The target is bacterial aspartate 1-decarboxylase.

Target sequence: MFRTMLGGKIHRATVTEADLNYVGSITVDQDLLDAAGIYPNEKVAIVNNNNGERFETYTIAGKRGSGVICLNGAAARLVQKGDIVIIMSYVQLSEPEIAAHEPKVVLVDGNNKIRDIISYEPPHTVL

Starting nanobody, numbered sequentially along the chain: EVQLVESGGGLVQAGGSLRLSCAASGRTFFTIRTGWFRQAPGKERTFVARINYSGSSTYYADSVKGRFTISRDNAKNTVYLQMNSLKPEDTAIYYCAAKVVLTYGRDADYWGQGTQVTVSS

Structure prediction before any mutation:
């Protein structure tokens, strides 16, 4: 049996640009993708905290350290620059894989720099 | 590739203090957790302390709680272990270990070479 589990999450990032005239996607600073365990071209779900919109698209890796969060194509109609979004990936795991699964939640500051990475807390006797 | 280097070990009298450092270097990486482990002669390696990326979450083995403090300086990519009120049973090789996120979110564990701490009566 497979279950759909949170893969990774970028929590409350600030939209830096919306580009109607580009291919439908979300461009995300690759540092954020790496920290959340999200691949370039991976499907993500996005929630806009400012307007309540929920949608899906795929990722494009942006320049490391830039803080870029750019919604492209039709997704650009669902955001404004400055909006606060949550970006989530979901993975399909078998029951054995769930026991070892460590989803990562990336917390960012107002410039989309990593403030913390929250992960599964294992027993104190292991790393 | 990430490299961890411990320093600050040595010989100290019981009741004394030492501060260990674990400096991390390498290409782009994010350290999810960094921990200290120790191995006394003839014994298995045991957990000492652990700190998360931001320093907001720390955890200690019962045997060191209240005496040891783990901290970090992200500007220097360094994690510290302040060891106070040292006892002869704290004598061991102290190892730094880190769980690191690499490119494309792959996790990897890295271990240092260890630093000797000897506490004399």
């Amino acid at each position: 049996m497979f279950r759909t589990m949170l893969g990774g999450k970028i929590h409350r990032a600030t939209v830096t640009e919306a580009d109607l005239n580009y291919v439908g996607s979300i461009t995300v600073d690759q540092d954020l993708l790496d920290a959340a365990g999200i691949y370039p071209n991976e499907k993500v779900a996005i929630v806009n905290n400012n307007n309540g919109e929920r949608f899906e698209t795929y990722t494009i890796a942006g320049k490391r350290g830039s803080g870029v969060i750019c919604l492209n194509g039709a997704a650009a109609r669902l955001v404004q620059k400055g909006d606060i979004v949550i970006i989530m990936s979901y993975v399909q795991l078998s029951e054995p894989e769930i026991a070892a699964h460590e989803p990562k939640v990336v917390l960012v500051d107002g410039n989309n720099k990593i403030r913390d990475i929250i992960s599964y807390e294992p027993p104190h006797t292991v790393l | 590739e990430v490299q961890l280097v411990e320093s600050g070990g040595g010989l100290v009298q019981a009741g004394g203090s030492l501060r260990l450092s674990c400096a991390a270097s390498g290409r782009t990486f994010f350290t999810i957790r960094t921990g200290w482990f120790r191995q006394a002669p003839g014994k298995e390696r045991t957990f000492v302390a652990r700190i998360n990326y931001s320093g907001s979450s720390t955890y200690y083995a019962d045997s060191v709680k209240g005496r040891f403090t783990i901290s970090r300086d992200n500007a220097k990519n360094t994690v510290y272990l302040q060891m106070n009120s040292l006892k002869p049973e704290d004598t061991a090789i102290y190892y730094c270990a880190a769980k690191v996120v690499l490119t494309y979110g792959r996790d990897a564990d890295y271990w240092g070479q260890g630093t000797q701490v000897t506490v004399s009566s």

All structures and effects of sequence changes described here are computed predictions rather than measurements.

Problem: Is the R33V variant predicted to enhance binding to the target?

Solution: No, it greatly reduces predicted binding. In CDR1, R33 forms a salt bridge with target E102, hydrogen bonds to S119 and the backbone of Y120 and L127, and rests against P122 and L127. Valine is short and has no polar group, and the variant cannot be placed reliably. This template, the best design so far, appears to depend on arginine's reach and bonding, and it is kept.

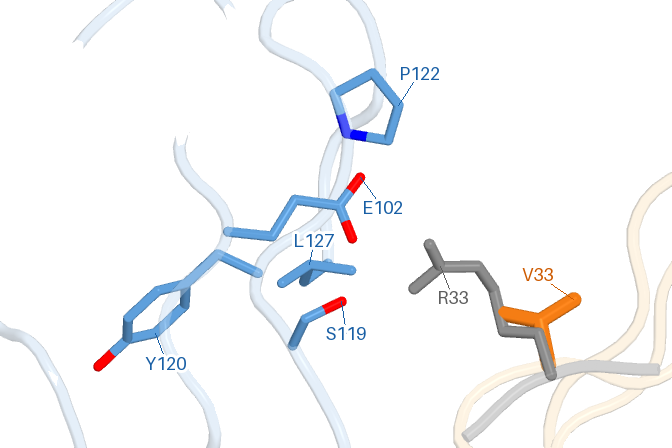
R33V beside target E102, S119, Y120, P122 and L127, with the old side chain gray, the new one orange and target residues blue. Throughout, dashed lines are the polar contacts of just the one model drawn; a bond that most other predictions lack is treated as absent in the text.

Problem: Might the F30Y+T103Y variant be expected to bind more poorly?

Solution: Yes, poorer binding is expected. F30 in CDR1 lies against target D31, A35, I114 and I117, while T103 in CDR3 only grazes Q30, D34 and R64. No dependable pose emerges. A hydroxyl may suit the largely nonpolar patch around F30 badly, but either tyrosine could be responsible.

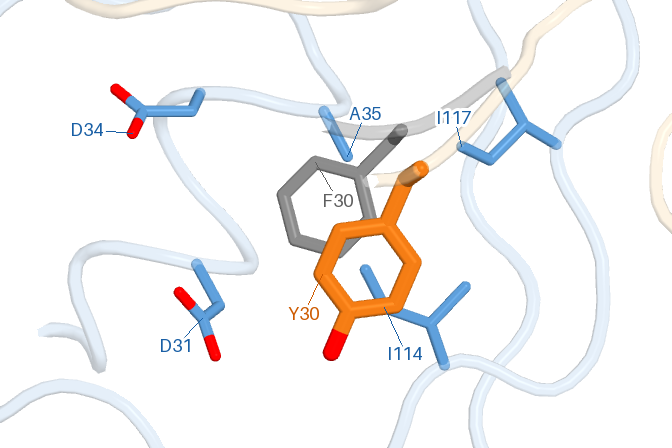
F30Y with target D31, D34, A35, I114 and I117.

Problem: If we introduce F30Y+N52Y+L102A+D107E, should we expect the binder to improve?

Solution: No, expect a steep decline. Besides altering F30, this variant lengthens binder D107, which pairs with target K104 but lies near the like-charged E102. Binder N52 and L102 only brush target D116 and D34, respectively. The model finds no convincing placement, so the cause cannot be singled out.

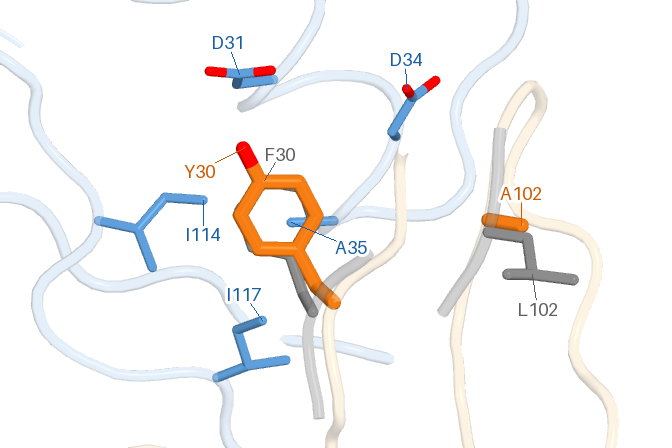
F30Y and L102A with target D31, D34, A35, I114 and I117.

Problem: Is the F30K+S54Q+S56K+K99Y variant predicted to retain less affinity than the template?

Solution: Yes, it is predicted to retain far less. In CDR2, S54 hydrogen bonds to target D116 and S56 skims it; in CDR3, K99 leans on target L127. The variant's pose is uncertain. A charge on F30's nonpolar patch and a longer side chain at the close-fitting position 54 are both plausible costs.

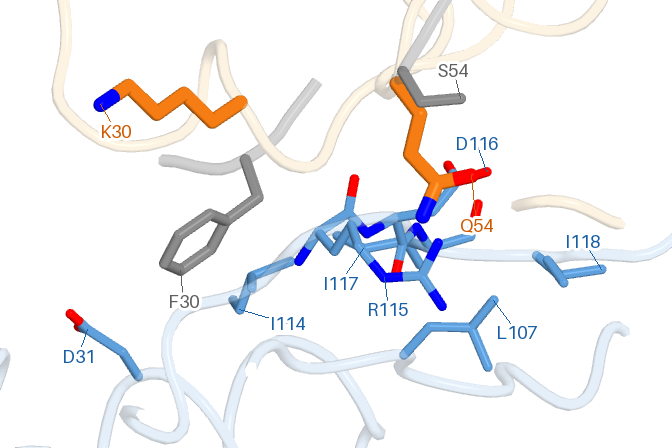
F30K and S54Q, overlaid on the template's pose, with target D31, I114, R115, D116 and I117.

Problem: Up, down or flat: how does the T103R variant affect predicted binding?

Solution: Flat. T103 lightly touches target Q30, D34 and R64, and the arginine merely grazes D34. It could pair with that aspartate, but no salt bridge forms here. The template stays.

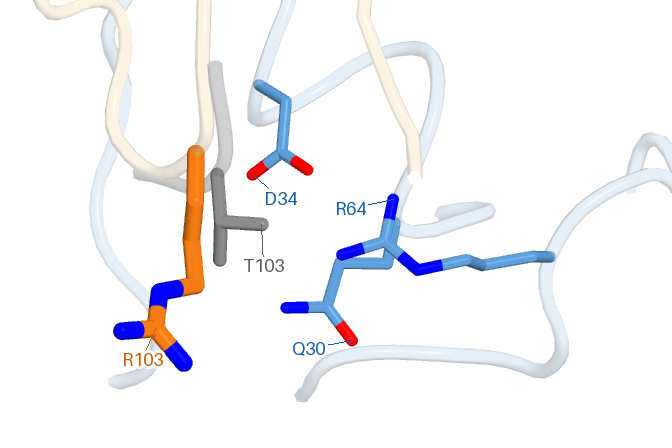
T103R with target Q30, D34 and R64.

Problem: How would A98M+V101W change the modelled interaction?

Solution: It would weaken it. Both positions are in CDR3, where A98 just reaches target L127 and V101 sits against target K104. Each replacement adds bulk, so crowding is possible, though no reliable pose is available to show it.

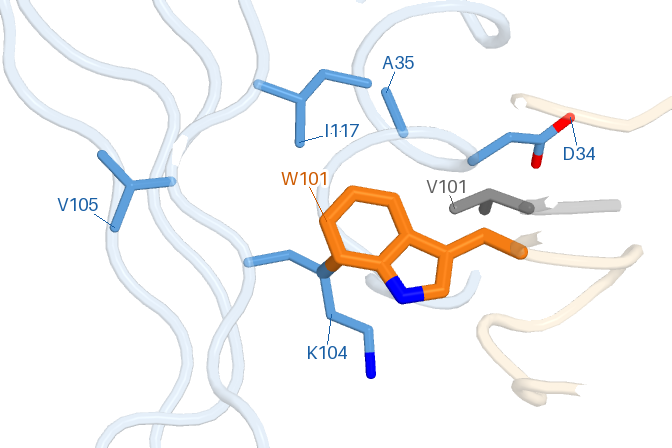
V101W with target D34, A35, K104, V105 and I117.

Problem: Does the Y53V variant enhance predicted binding?

Solution: No, it reduces it. Y53 in CDR2 spreads across target I114, R115, D116 and I117, and with valine the binder has no well-defined placement. In this template, the broad ring probably supplies coverage that a small branched side chain cannot.

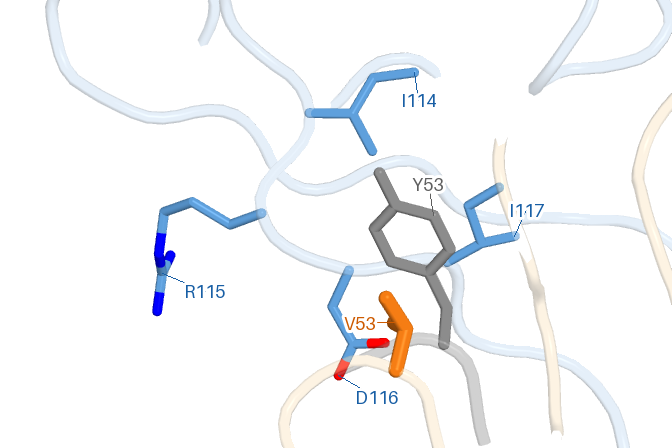
Y53V with target I114, R115, D116 and I117.

Problem: Might the N52S+Y53T variant be expected to bind more poorly?

Solution: Yes, poorer binding is expected. S52 gives up the asparagine's light touch on target D116, and T53 only skims D116 where tyrosine covers I114 through I117. Binder R33 and R50 also lose hydrogen bonds to target S119 and the P123 backbone, respectively. Lost coverage again seems a likely contributor, and the starting design remains the template.

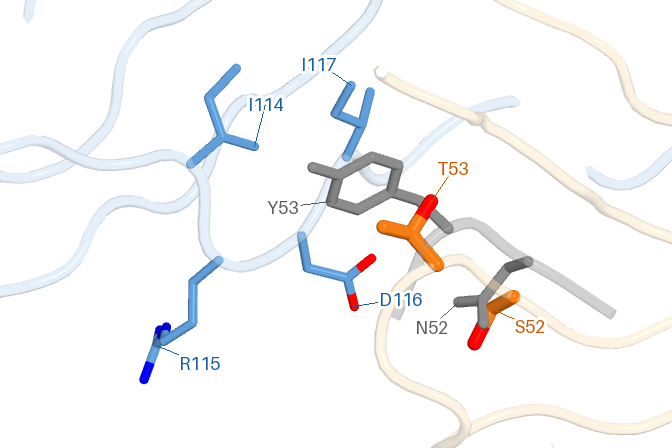
Y53T and N52S with target I114, R115, D116 and I117.

Problem: If we introduce F29Q+T103R, should we expect the binder to improve?

Solution: Yes, improvement is expected. F29 in CDR1 has no stable target contact, whereas Q29 brushes D31, I114 and I117. R103 now lies against target D34 and forms a salt bridge with it, despite the positive R64 nearby. Binder I32 gains contact with target I117, and V101 with A35 and I117, while binder R33 loses its salt bridge to E102. Since T103R alone is flat, F29Q appears to matter, perhaps by letting the loops settle differently. This variant becomes the template.

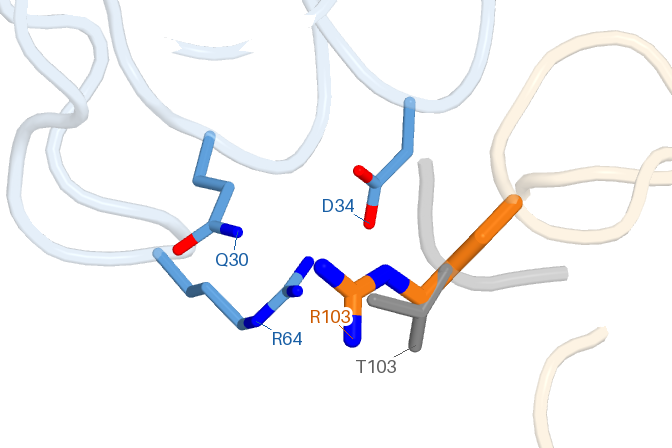
T103R with target Q30, D34 and R64.

Problem: Is the T34D variant predicted to retain less affinity than the template?

Solution: No, its predicted affinity is about the same. Threonine and aspartate at this CDR1 position both only graze target L127, so the added charge seems to find no partner. The replacement is not kept.

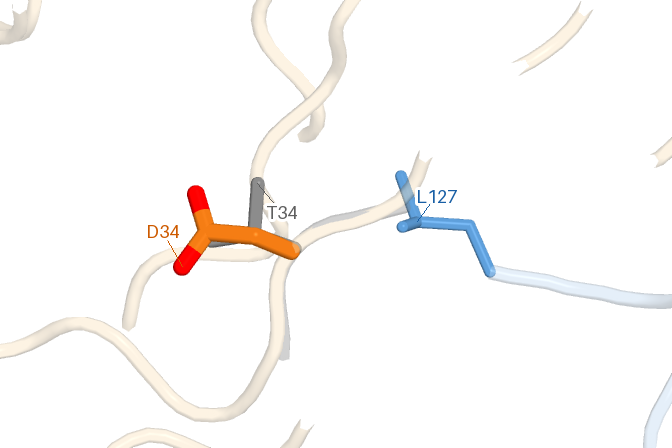
T34D with target L127.

Problem: Up, down or flat: how does the F30D+R33L+T34L+R50G variant affect predicted binding?

Solution: Down, sharply. R50 in CDR2 forms a salt bridge with target E121, hydrogen bonds to the backbone of P123 and V126, and lies against P122 and L127. Glycine has no side chain to do this. F30D also brings a negative charge near target D31, while the leucines alter contacts with P122 and L127. With no trustworthy pose, these possible costs cannot be separated.

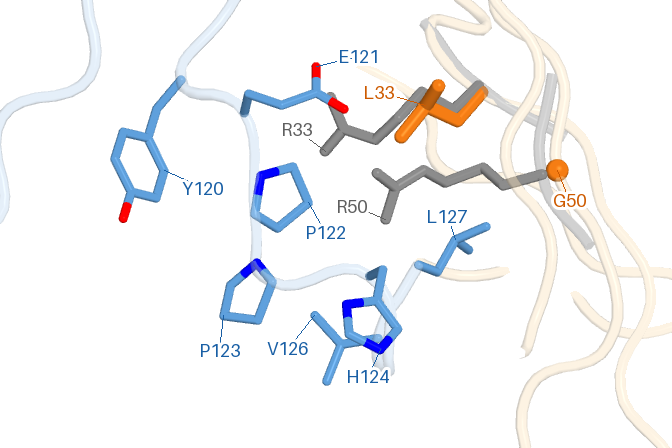
R50G and R33L, overlaid on the template's pose, with target Y120 through H124, V126 and L127.

Problem: How would D109I change the modelled interaction?

Solution: It would strengthen it. D109 in CDR3 rests against target L127, and isoleucine touches it more lightly, while binder Y59 gains a hydrogen bond to target H124. The local contacts do not explain the gain well, but removing a charge beside a nonpolar, chain-ending leucine may help. D109I joins the template.

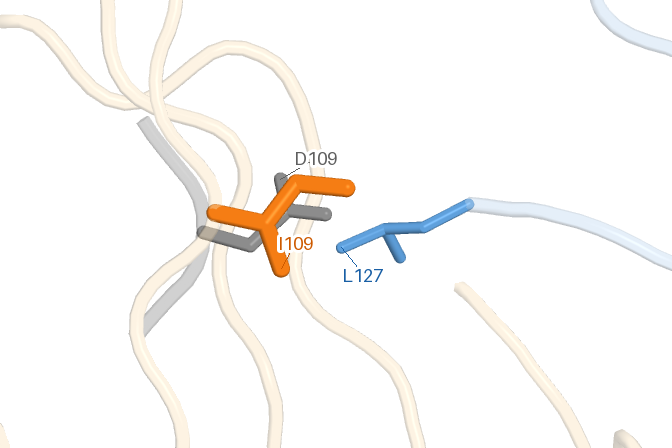
D109I with target L127.

Problem: Is the F30T+S56Y+Y59T+K99Q variant predicted to enhance binding?

Solution: No, it greatly reduces predicted binding. T30 keeps contact with target A35 but not D31 or I114. Q99 still lies on target L127 but, being neutral, loses the salt bridge that K99 makes with E102 in this template. In CDR2, T59 drops the hydrogen bond to target H124 and Y56 finds no lasting contact. Reduced packing and lost charge pairing may both contribute.

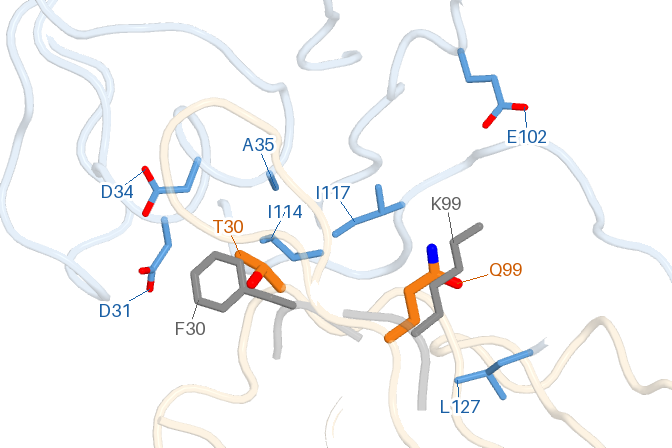
F30T and K99Q with target D31, A35, E102, I114 and L127.

Problem: Might the F30I+Y59F+R103S+Y104F variant be expected to bind more poorly?

Solution: Yes, much poorer binding is expected. I30 keeps only target I114, F59 cannot hydrogen bond to H124, and S103 trades the D34 salt bridge for a hydrogen bond to R64. In CDR3, F104 stays on target Y39, adds P40 and makes backbone hydrogen bonds to D34 and Y39. These gains apparently fail to offset the losses, so the template stays.

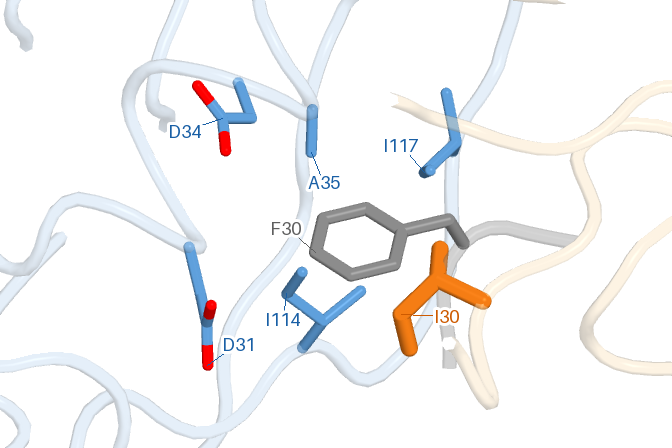
F30I with target D31, D34, A35, I114 and I117.

Problem: If we introduce T31F+R33V+Y53P+Y59L, should we expect the binder to improve?

Solution: Yes, improvement is expected. F31 in CDR1 grazes target I117, as threonine does. V33 keeps contact with L127 but loses P122 and the hydrogen bond to the L127 backbone. P53 gives up a backbone hydrogen bond to D116, and L59 leaves H124. Binder Q29 gains a hydrogen bond to target D31, while R50 loses its salt bridge to E121.

These mostly lost contacts do not explain the gain, and no single replacement can be credited. R33 already lacks its E102 salt bridge in this template and Y53 its broad packing, which may make them easier to replace than in the starting design. This variant becomes the template.

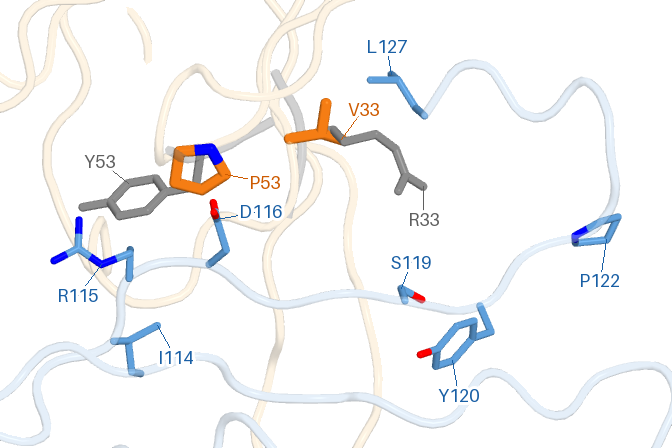
R33V and Y53P with target R115, D116, P122 and L127.

Problem: Is the F30K+N52K variant predicted to retain less affinity than the template?

Solution: Yes, it is predicted to retain far less. F30 lies against target D31, D34, A35 and I114, and N52 brushes D116. Although both lysines replace residues near aspartates, no credible pose results. Nearby opposite charges probably cannot make up for the ring's packing, though N52K may share the blame.

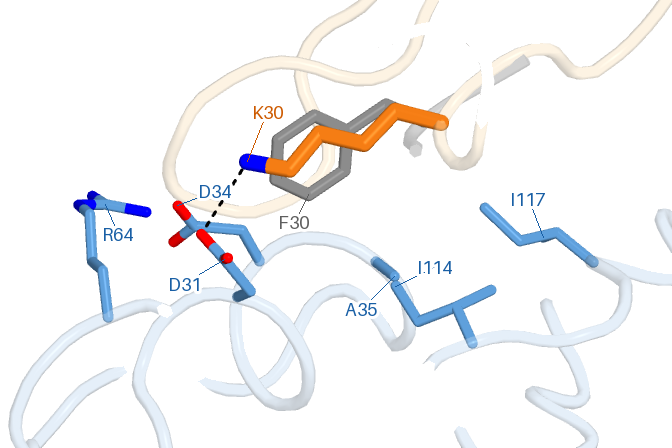
F30K with target D31, D34, A35, R64, I114 and I117.

The best design carries F29Q+T31F+R33V+Y53P+Y59L+T103R+D109I. It has a confidently modelled interface and is predicted to bind far better than the starting nanobody.

Final sequence: EVQLVESGGGLVQAGGSLRLSCAASGRTQFFIVTGWFRQAPGKERTFVARINPSGSSTLYADSVKGRFTISRDNAKNTVYLQMNSLKPEDTAIYYCAAKVVLRYGRDAIYWGQGTQVTVSS

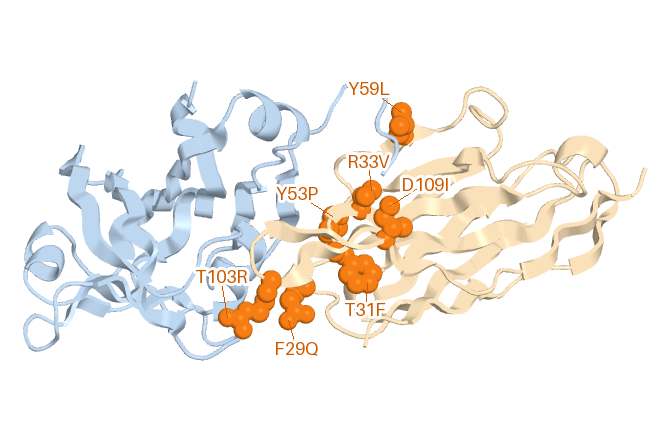
The final complex, with the target pale blue, the binder pale orange and side chains that differ from the start as orange spheres.

The predictions favor nonpolar cover over target A35, I114 and I117, supplied by binder F30, I32 and V101. Every variant replacing F30 fares worse, although each has other replacements too. The target's terminal V126 and L127 suit nonpolar neighbors as well: binder V33, I109 and the framework residues F37 and F47.

Around these patches, the favored design matches polar partners. Binder R103 pairs with target D34, K99 with E102 and E121, and D107 with K104. Binder Q29 hydrogen bonds to target D31, the small S54 to D116, and R50 to the backbone of T125 and V126.

The predictions argue against charged or smaller residues at binder position 30 and, more tentatively, against added bulk at 98 and 101 or removing R50 or K99. Positions 33 and 53 depend on context: shrinking either alone is unfavorable in the starting design, yet both are smaller in the best one.